# Fitting an antibody to a DUF2642 protein

How does an antibody grip a surface where greasy side chains, charges and exposed backbone lie side by side? It has to cover the nonpolar parts while offering partners to the polar groups it pulls away from water. That is the problem posed by our target, a DUF2642 domain-containing protein from the Cyanobacteriota/Melainabacteria group. Every structure and binding outcome here comes from computational prediction rather than measurement.

Target sequence: MSNVSKERLFLRQWVGERVLVVTVEHGNYSGILTNIVFDQGNRLIYIMLDDKQCLNFDQIIEITLSK

Starting antibody Fv: VH: QVQLVQSGAEVKKPGASVKVSCKASGYTFTDYLMHWVRQAPGQGLEWMGNIDIEIDHEKYNEKFKGKATMTSDTSASTAYMELSSLRSDDTAVYYCARSSDMVGLSFAYWGQGTTVTVSS VL: DIVMTQSPSTLSASVGDRVTITCKASQSIFNTLAWYQQKPGKAPKLLISDASSLESGVPSRFSGSGSGTEFTLTISSLQPDDFATYFCQQDYRPPLTFGQGTKLEIK

Predicted starting complex, target first:
Amino acid sequence: MSNVSKERLFLRQWVGERVLVVTVEHGNYSGILTNIVFDQGNRLIYIMLDDKQCLNFDQIIEITLSK
Amino acid sequence: QVQLVQSGAEVKKPGASVKVSCKASGYTFTDYLMHWVRQAPGQGLEWMGNIDIEIDHEKYNEKFKGKATMTSDTSASTAYMELSSLRSDDTAVYYCARSSDMVGLSFAYWGQGTTVTVSS
Amino acid sequence: DIVMTQSPSTLSASVGDRVTITCKASQSIFNTLAWYQQKPGKAPKLLISDASSLESGVPSRFSGSGSGTEFTLTISSLQPDDFATYFCQQDYRPPLTFGQGTKLEIK
Repeated sequence: MSNVSKERLFLRQWVGERVLVVTVEHGNYSGILTNIVFDQGNRLIYIMLDDKQCLNFDQIIEITLSK
Repeated sequence: QVQLVQSGAEVKKPGASVKVSCKASGYTFTDYLMHWVRQAPGQGLEWMGNIDIEIDHEKYNEKFKGKATMTSDTSASTAYMELSSLRSDDTAVYYCARSSDMVGLSFAYWGQGTTVTVSS
Repeated sequence: DIVMTQSPSTLSASVGDRVTITCKASQSIFNTLAWYQQKPGKAPKLLISDASSLESGVPSRFSGSGSGTEFTLTISSLQPDDFATYFCQQDYRPPLTFGQGTKLEIK
């Protein structure tokens, strides 16, 4: 599975897919990308894995598709 | 200038297959998703699926899983969609489309459409 | 799947009229909504992305508004070139879905 840069990331394309998320401060998370949440200014603020795990987009270093 | 040029119209019998091509030019082919959209005669638009060419990752509308197969040939800057086991209700115009930018899923660029007619 | 419902299905109007087409989503899609114009025998043409962002080369008489679940496309002063079918589309997440279309006809 190839890594993709954050600016090329088609995140909405990946809803429903299993992902591995690497965050600042040694975070590693795996799950199904279920939600993408925007603020009133249409900025992406966080994503959700498995309908329960919230990850702040500002803290995400890398997202990759996994099997 | 971005251009998407599709293969020509096809007339097929039920049970056959068809492979529609979409040749891209004017941009870096691997940087964008390629989408496929169908329009049955007198009907609205249906998204069939897409392919992320750089990582060879496809998403299909569940309605078209098993019917459509989306592939690409990066050396030819060409995307393909194959429809199998054709039925008369597969008669439609099929479009390829590309997003306006790398992060959006709206379609700024469209091929001219390929009419596929399935009749006995 | 996110269902997009347009109204009206058909709209009769005269040159110079102000017209409004509505699109409703079955769940919040924030601002991830596009509008297309399609003329017979032609591919759709993107008019508006992100609910309100006018695409390059699209006349300023076209405008879009809304967020969440309700969106509108407005043509402030209808011109002969504007008689066509209009579709909304959510691009929030796959499967990407379109409204059923609104046919704008000459009165």

Antibody residues are labelled heavy or light, and residues without a chain label belong to the target. Numbering runs sequentially along each chain rather than following an antibody scheme. Each trial applies its swaps to the current lead, the best design so far, and is judged against it.

## Trial 1: light N31H

Light N31, in CDR-L1, rests against the target's N42. As a result of swapping it for histidine, predicted affinity increases sharply, and this variant becomes the current lead.

The histidine keeps that contact, hydrogen bonds to N42 and also reaches F38. Its ring is both aromatic and polar, which probably suits a spot where a phenyl ring lies beside an amide.

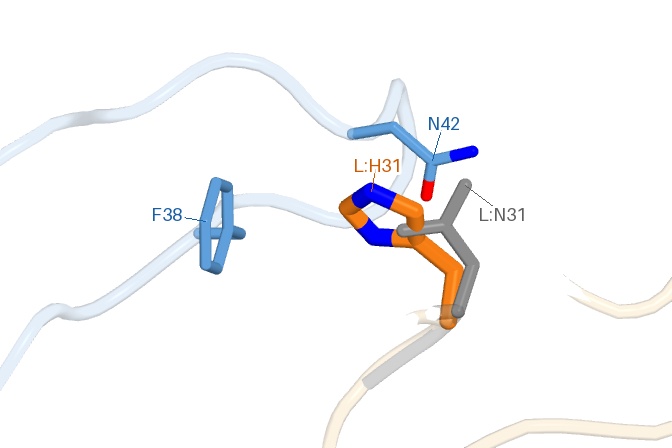
Light N31H beside F38 and N42, with the old side chain gray, the new one orange and target residues blue. Only one of the repeated predictions is pictured each time, with dashes for its possible hydrogen bonds; the text counts only contacts that most of the models share.

## Trial 2: light P94A

Light P94, in CDR-L3, lies against Q13. Alanine here reduces modelled target engagement, so the proline stays.

The alanine leaves Q13 and only grazes R12. Proline restricts the backbone as well as providing a contact surface, so the cost may partly reflect a less well shaped loop.

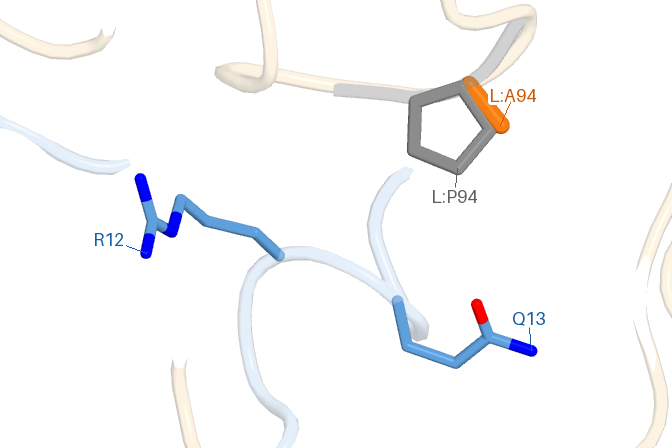
Light P94A with target residues R12 and Q13.

## Trial 3: heavy L105S and light H31W

Heavy L105 in CDR-H3, which contacts R12 and Q13, becomes serine. Light H31, against F38 and N42, becomes tryptophan. With these swaps, predicted binding weakens greatly, and neither is kept.

The tryptophan reproduces the histidine's contacts, but the serine merely brushes F10, and light Y92 no longer nestles against I36. Losing the leucine's bulk is a plausible cause, though the pair does not isolate it.

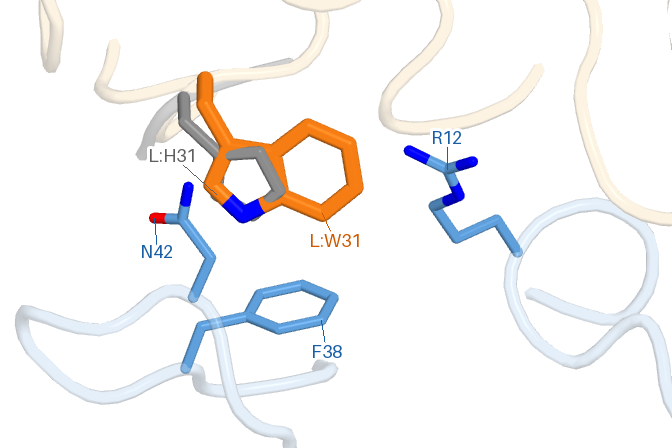
Light H31W with target residues R12, F38 and N42.

## Trial 4: heavy N50Y and heavy V103G

Tyrosine replaces heavy N50, a CDR-H2 residue that hydrogen bonds to Q13, and glycine replaces heavy V103, which touches L9 from CDR-H3. The expected affinity trails that of the current lead, which stands.

The tyrosine lies against Q13 and bonds to its backbone, while the glycine makes no lasting contact. Heavy H57 loses E17, and heavy K59 loses Q13 and the V15 backbone, suggesting that the large ring displaces its neighbours.

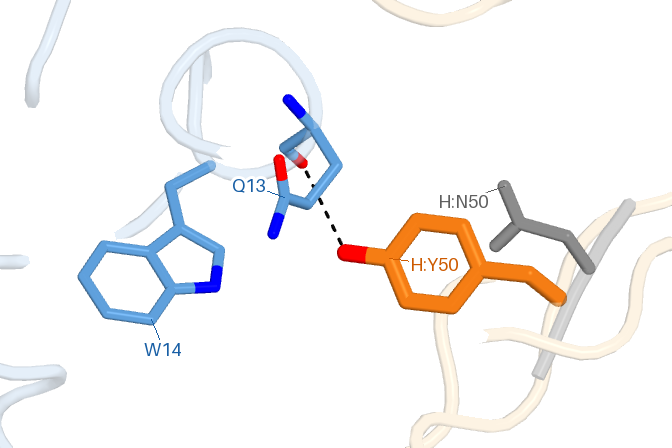
Heavy N50Y with target residues Q13 and W14.

## Trial 5: heavy V103I and light P94G

Heavy V103, against L9, grows to isoleucine, while light P94, against Q13, shrinks to glycine. For this variant, binding is predicted to deteriorate, and both swaps are dropped.

The isoleucine only skims L9 and R12, and the glycine has no stable partner. Heavy K59 trades its E17 salt bridge for a hydrogen bond to the Q13 backbone. Removing the proline may again contribute, as it did alone.

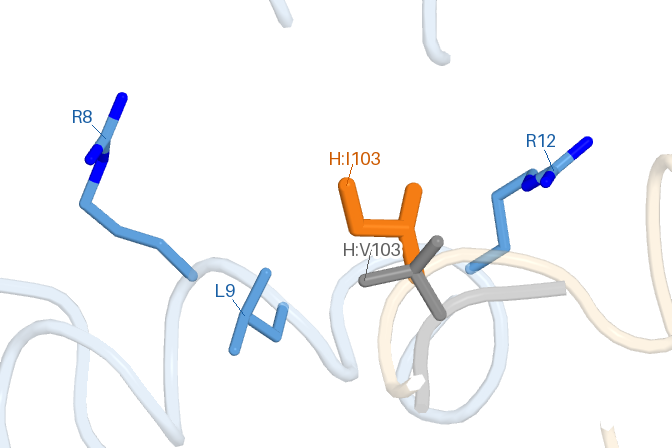
Heavy V103I with target residues R8, L9 and R12.

## Trial 6: heavy D52Y and heavy V103G

Heavy D52 in CDR-H2, which has no consistent target contact, becomes tyrosine, and heavy V103, against L9, becomes glycine. The variant is modelled as a better binder than the current lead and takes its place.

The tyrosine meets F10 and W14, and heavy I55 and heavy H57 also gain W14. The glycine lightly touches L9 and F10, while light P94 slips off Q13. New aromatic contact could explain the gain, but so could a less crowded CDR-H3.

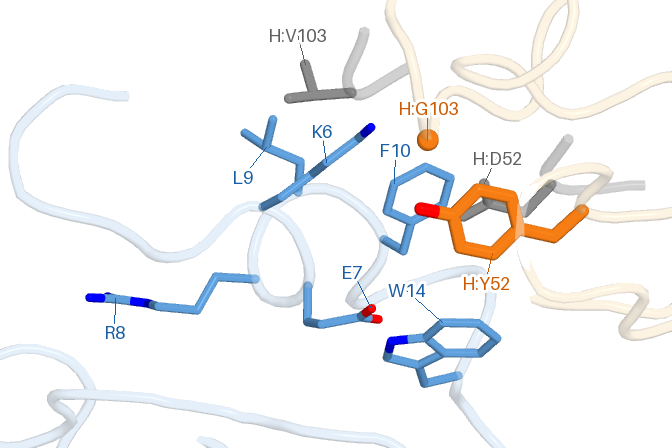
Heavy D52Y and heavy V103G with target residues including L9, F10 and W14.

## Trial 7: heavy L33Q

Heavy L33, in CDR-H1, sits against F10 and Q13. As a result of swapping it for glutamine, computed affinity decreases, so the leucine remains.

The glutamine bonds to the Q13 backbone and the pose shifts. Heavy Y52 leaves F10 and gains E17 and L65, heavy N50 loses its bond to Q13, and heavy E54 loses a salt bridge to K6. The new hydrogen bond apparently cannot repay the loss of a nonpolar fit that helps position the antibody.

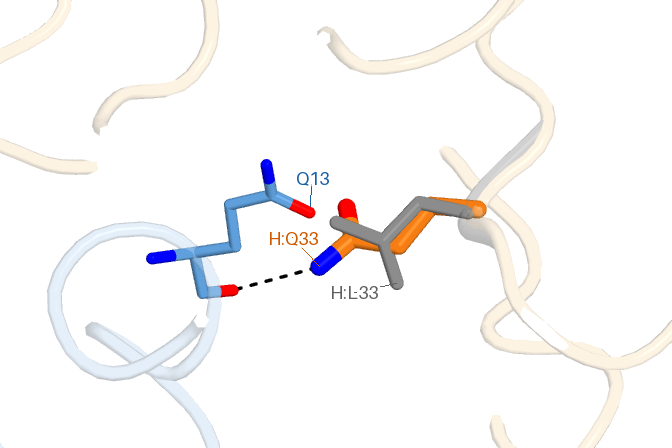
Heavy L33Q near target Q13, with the old binder laid onto the new pose.

## Trial 8: heavy N50H and heavy G103I

Heavy N50, bonded to Q13, becomes histidine, and heavy G103, just brushing L9 and F10, becomes isoleucine. The effect on predicted target engagement is a large reduction, and the current lead is unchanged.

The isoleucine settles against L9 and F10, but the histidine touches Q13 without hydrogen bonding. Heavy I55 and heavy H57 lose W14, and heavy K59 loses Q13. Either the missing bond or the added bulk could be responsible.

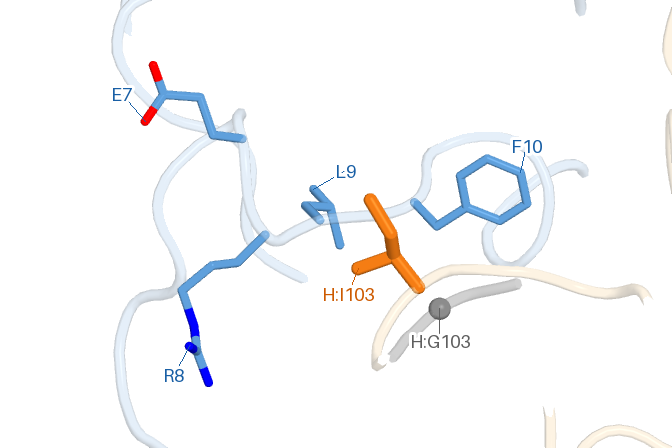
Heavy G103I with target residues E7, R8, L9 and F10.

## Trial 9: heavy Y52E and light F30G

Glutamate replaces heavy Y52, which contacts F10 and W14, and glycine replaces light F30, which covers V37 and F38. With this pair, modelled binding weakens severely, and both are discarded.

The glutamate still touches F10 and hydrogen bonds to W14, although heavy I55 and heavy H57 lose that tryptophan. The glycine holds nothing, so uncovering the hydrophobic patch at V37 and F38 is a likely cost.

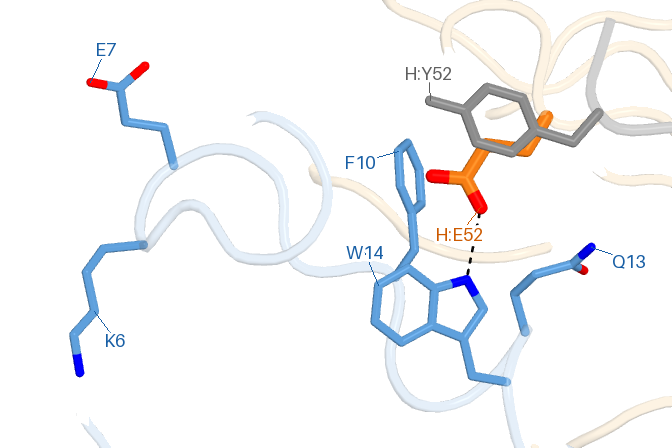
Heavy Y52E with target residues including F10, Q13 and W14.

## Trial 10: heavy Y52D and heavy D101E

Heavy Y52, against F10 and W14, returns to aspartate. Heavy D101, a CDR-H3 residue with no regular partner on the target, becomes glutamate. The predicted affinity exceeds that of the current lead, and both swaps carry forward.

The longer glutamate reaches L9, and light T32 gains contact with R12. The aspartate hardly reaches F10, and the W14 contacts disappear, so they seem dispensable. The added reach toward L9 may help, but neither swap is tested alone.

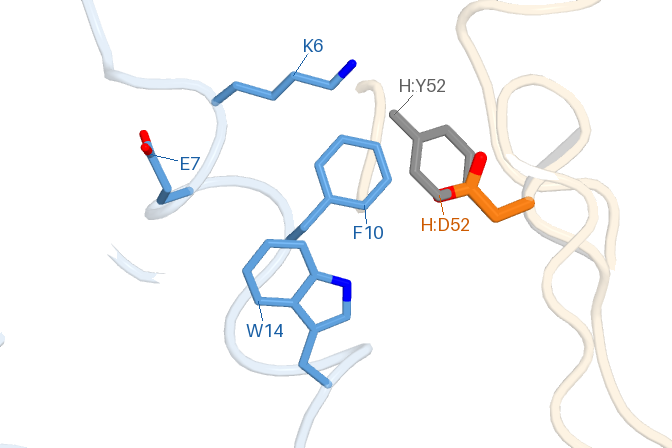
Heavy Y52D with target residues K6, E7, F10 and W14.

## Trial 11: light D91A

Light D91, in CDR-L3, holds R12 through a salt bridge and a backbone hydrogen bond. For the alanine variant, binding is expected to persist about unchanged, and the current lead keeps its aspartate.

The backbone bond survives, while the salt bridge goes. Elsewhere, heavy D52 gains a salt bridge to R8 as heavy E54 loses its own to K6. The charge pairing with R12 may be worth little, or the rearrangement may compensate.

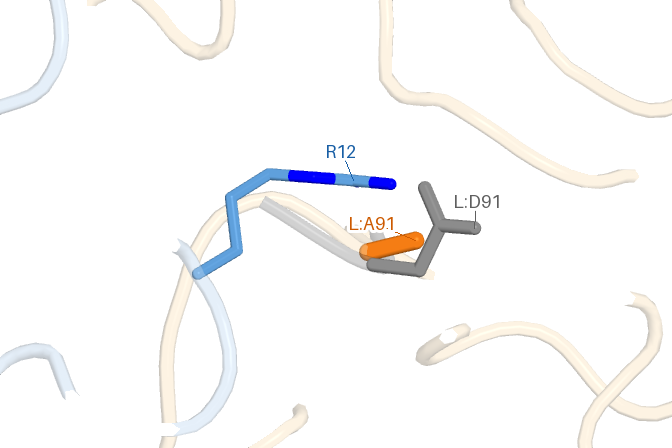
Light D91A with target residue R12.

## Trial 12: heavy L33I and light P94L

Heavy L33, against F10 and Q13, becomes isoleucine. Light P94, now only grazing R12 and Q13, becomes leucine. This variant is predicted to be a far worse binder than the current lead and is set aside.

The antibody cannot be placed reliably on the target, so no contacts are available to explain the loss.

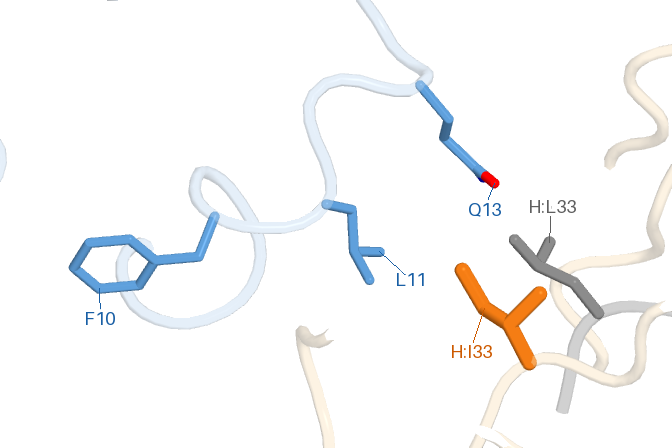
Heavy L33I with target residues F10, L11 and Q13.

## Trial 13: heavy L33Y and light T32F

Aromatic rings replace heavy L33, against F10 and Q13, and light T32, which meets R12 from CDR-L1. As a result, computed affinity decreases steeply, and neither swap survives.

Both rings retain the old contacts, and the phenylalanine adds F38. However, heavy H57 loses E17 and L65, and light Y92 loses F38. The larger side chains may prop the surrounding interface apart.

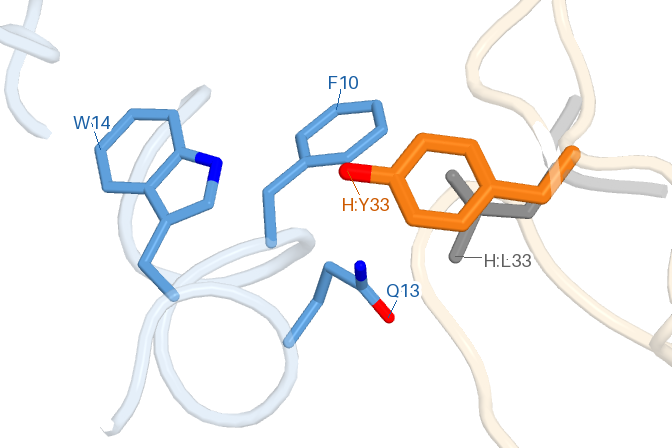
Heavy L33Y with target residues F10, Q13 and W14.

## Trial 14: heavy G104S and light R93N

Heavy G104, skimming L9 from CDR-H3, becomes serine. Light R93 in CDR-L3, which lies along V15 and bonds to the T34 backbone, becomes asparagine. Modelled target engagement is much reduced, so the current lead stands.

The asparagine keeps V15 but appears too short to reach T34. The serine just brushes R12, and heavy E54 loses its K6 salt bridge. Both lost reach and an altered CDR-H3 shape could contribute.

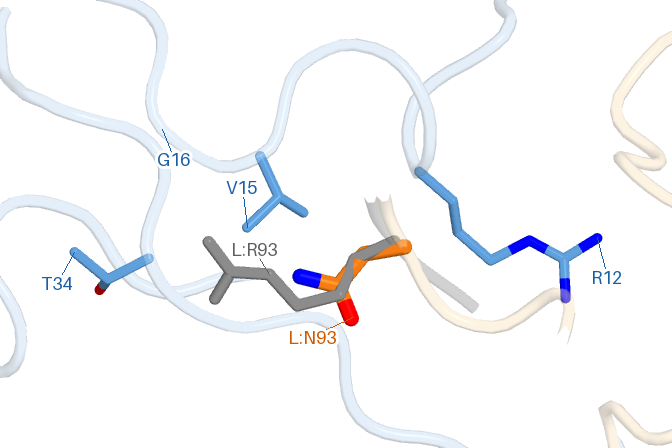
Light R93N with target residues R12, V15, G16 and T34.

## Trial 15: heavy N50P and light T32S

Proline replaces heavy N50, the hydrogen bond partner of Q13, and serine replaces light T32, against R12. With these swaps, predicted binding weakens drastically, and both are dropped.

No dependable pose emerges. Proline lacks asparagine's side-chain amide and could distort the backbone, but that explanation rests on chemistry alone.

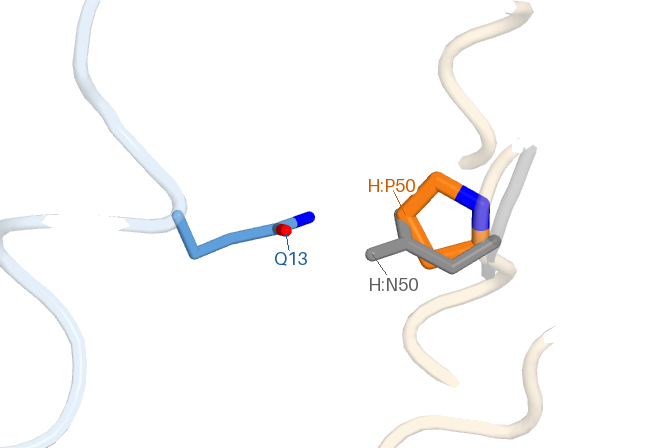
Heavy N50P near target Q13, with the variant laid onto the earlier design's pose.

## Trial 16: heavy M102W and heavy G104M

In CDR-H3, heavy M102, covering L9 and F10, becomes tryptophan, and heavy G104, in faint contact with L9, becomes methionine. The expected affinity falls short of the current lead's, so neither is adopted.

The tryptophan finds no lasting contact, and the new methionine only grazes F10 and R12. Heavy H57 gains a hydrogen bond to E17, which probably fails to offset the lost hydrophobic cover.

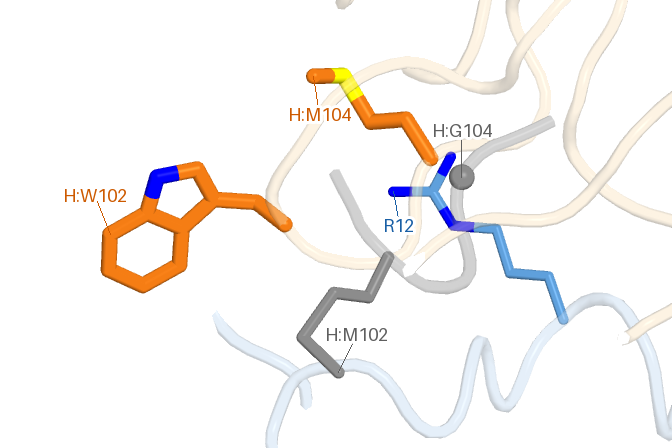
Heavy M102W and heavy G104M near target R12, with the old binder laid onto the new pose.

## Trial 17: heavy L33Y and light D91E

Heavy L33, against F10 and Q13, becomes tyrosine, while light D91, paired with R12, lengthens to glutamate. For this variant, binding is predicted to deteriorate sharply, and the current lead stays.

The tyrosine adds a hydrogen bond to W14, and the glutamate keeps only the backbone bond to R12. As in trial 13, heavy H57 loses E17 and L65. Since light D91A shed the salt bridge without evident cost, the tyrosine is the stronger suspect, though glutamate's extra length could also matter.

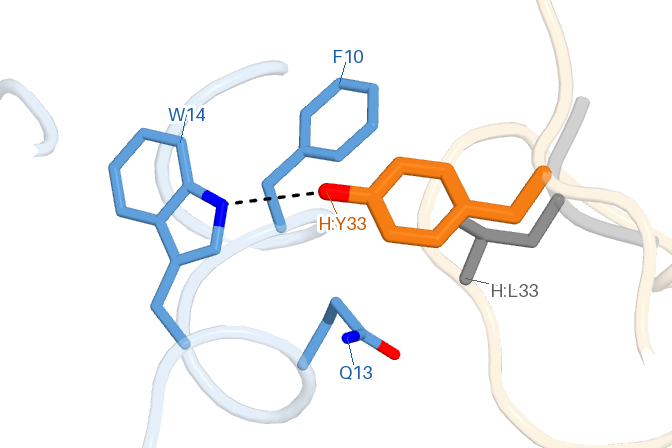
Heavy L33Y beside target residues F10, Q13 and W14.

## Trial 18: light R93N and light P94L

Light R93, contacting V15 and the T34 backbone, becomes asparagine, and light P94, at the fringe of R12 and Q13, becomes leucine. The variant is modelled as a much poorer binder than the current lead and is not kept.

Its placement is too uncertain to read contacts from. Both variants containing light P94L share this problem, hinting that leucine fits the loop poorly.

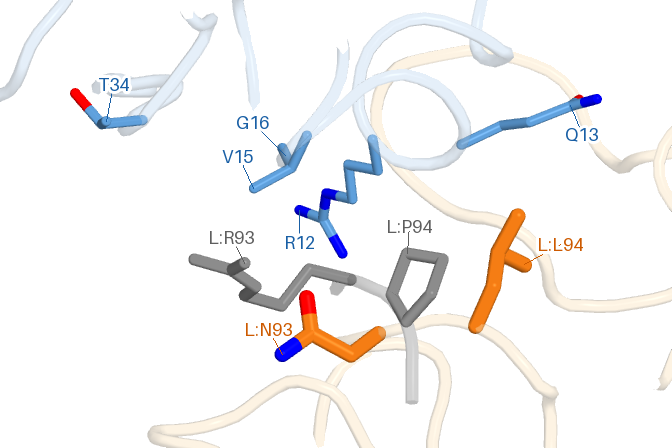
Light R93N and light P94L with target residues R12, Q13, V15, G16 and T34.

## What this target wants from a binder

The best design is the one from trial 10, carrying light N31H, heavy D101E and heavy V103G. It is predicted to bind far better than the start, with a confidently modelled interface.

Final sequence: VH: QVQLVQSGAEVKKPGASVKVSCKASGYTFTDYLMHWVRQAPGQGLEWMGNIDIEIDHEKYNEKFKGKATMTSDTSASTAYMELSSLRSDDTAVYYCARSSEMGGLSFAYWGQGTTVTVSS VL: DIVMTQSPSTLSASVGDRVTITCKASQSIFHTLAWYQQKPGKAPKLLISDASSLESGVPSRFSGSGSGTEFTLTISSLQPDDFATYFCQQDYRPPLTFGQGTKLEIK

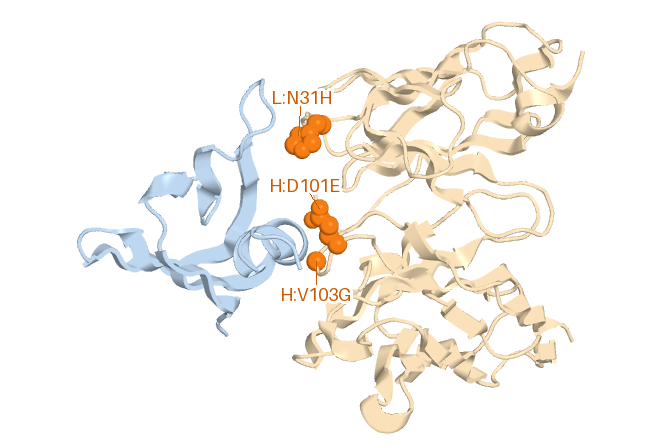
The whole final complex, with the target pale blue, the binder pale orange and side chains that differ from the start as orange spheres.

Along the target's helix, the predictions favor moderately sized nonpolar side chains: heavy L33 on F10 and Q13, heavy M102 on L9 and F10, and heavy L105 on R12 and Q13. Compact heavy N50 hydrogen bonds to Q13, with heavy E54 pairing with K6 and heavy K59 with nearby E17. Glutamate at heavy 101 and glycines at heavy 103 and 104 are favored too, although only paired swaps test them. At light 91, the backbone bond to R12 persists in each variant, while the charge appears optional.

On the strand side, the predictions favor aromatic cover from light F30 and light Y92 over I36, V37 and F38, and a long light R93 reaching the T34 backbone. Single swaps give the clearest support to histidine at light 31, proline at light 94 and leucine at heavy 33.

They argue against glutamine at heavy 33 and, less directly, against rings at heavy 33, heavy 50, heavy 102 or light 32, or stripping the side chains from light F30 and heavy L105. A new contact is best judged together with what its neighbours lose.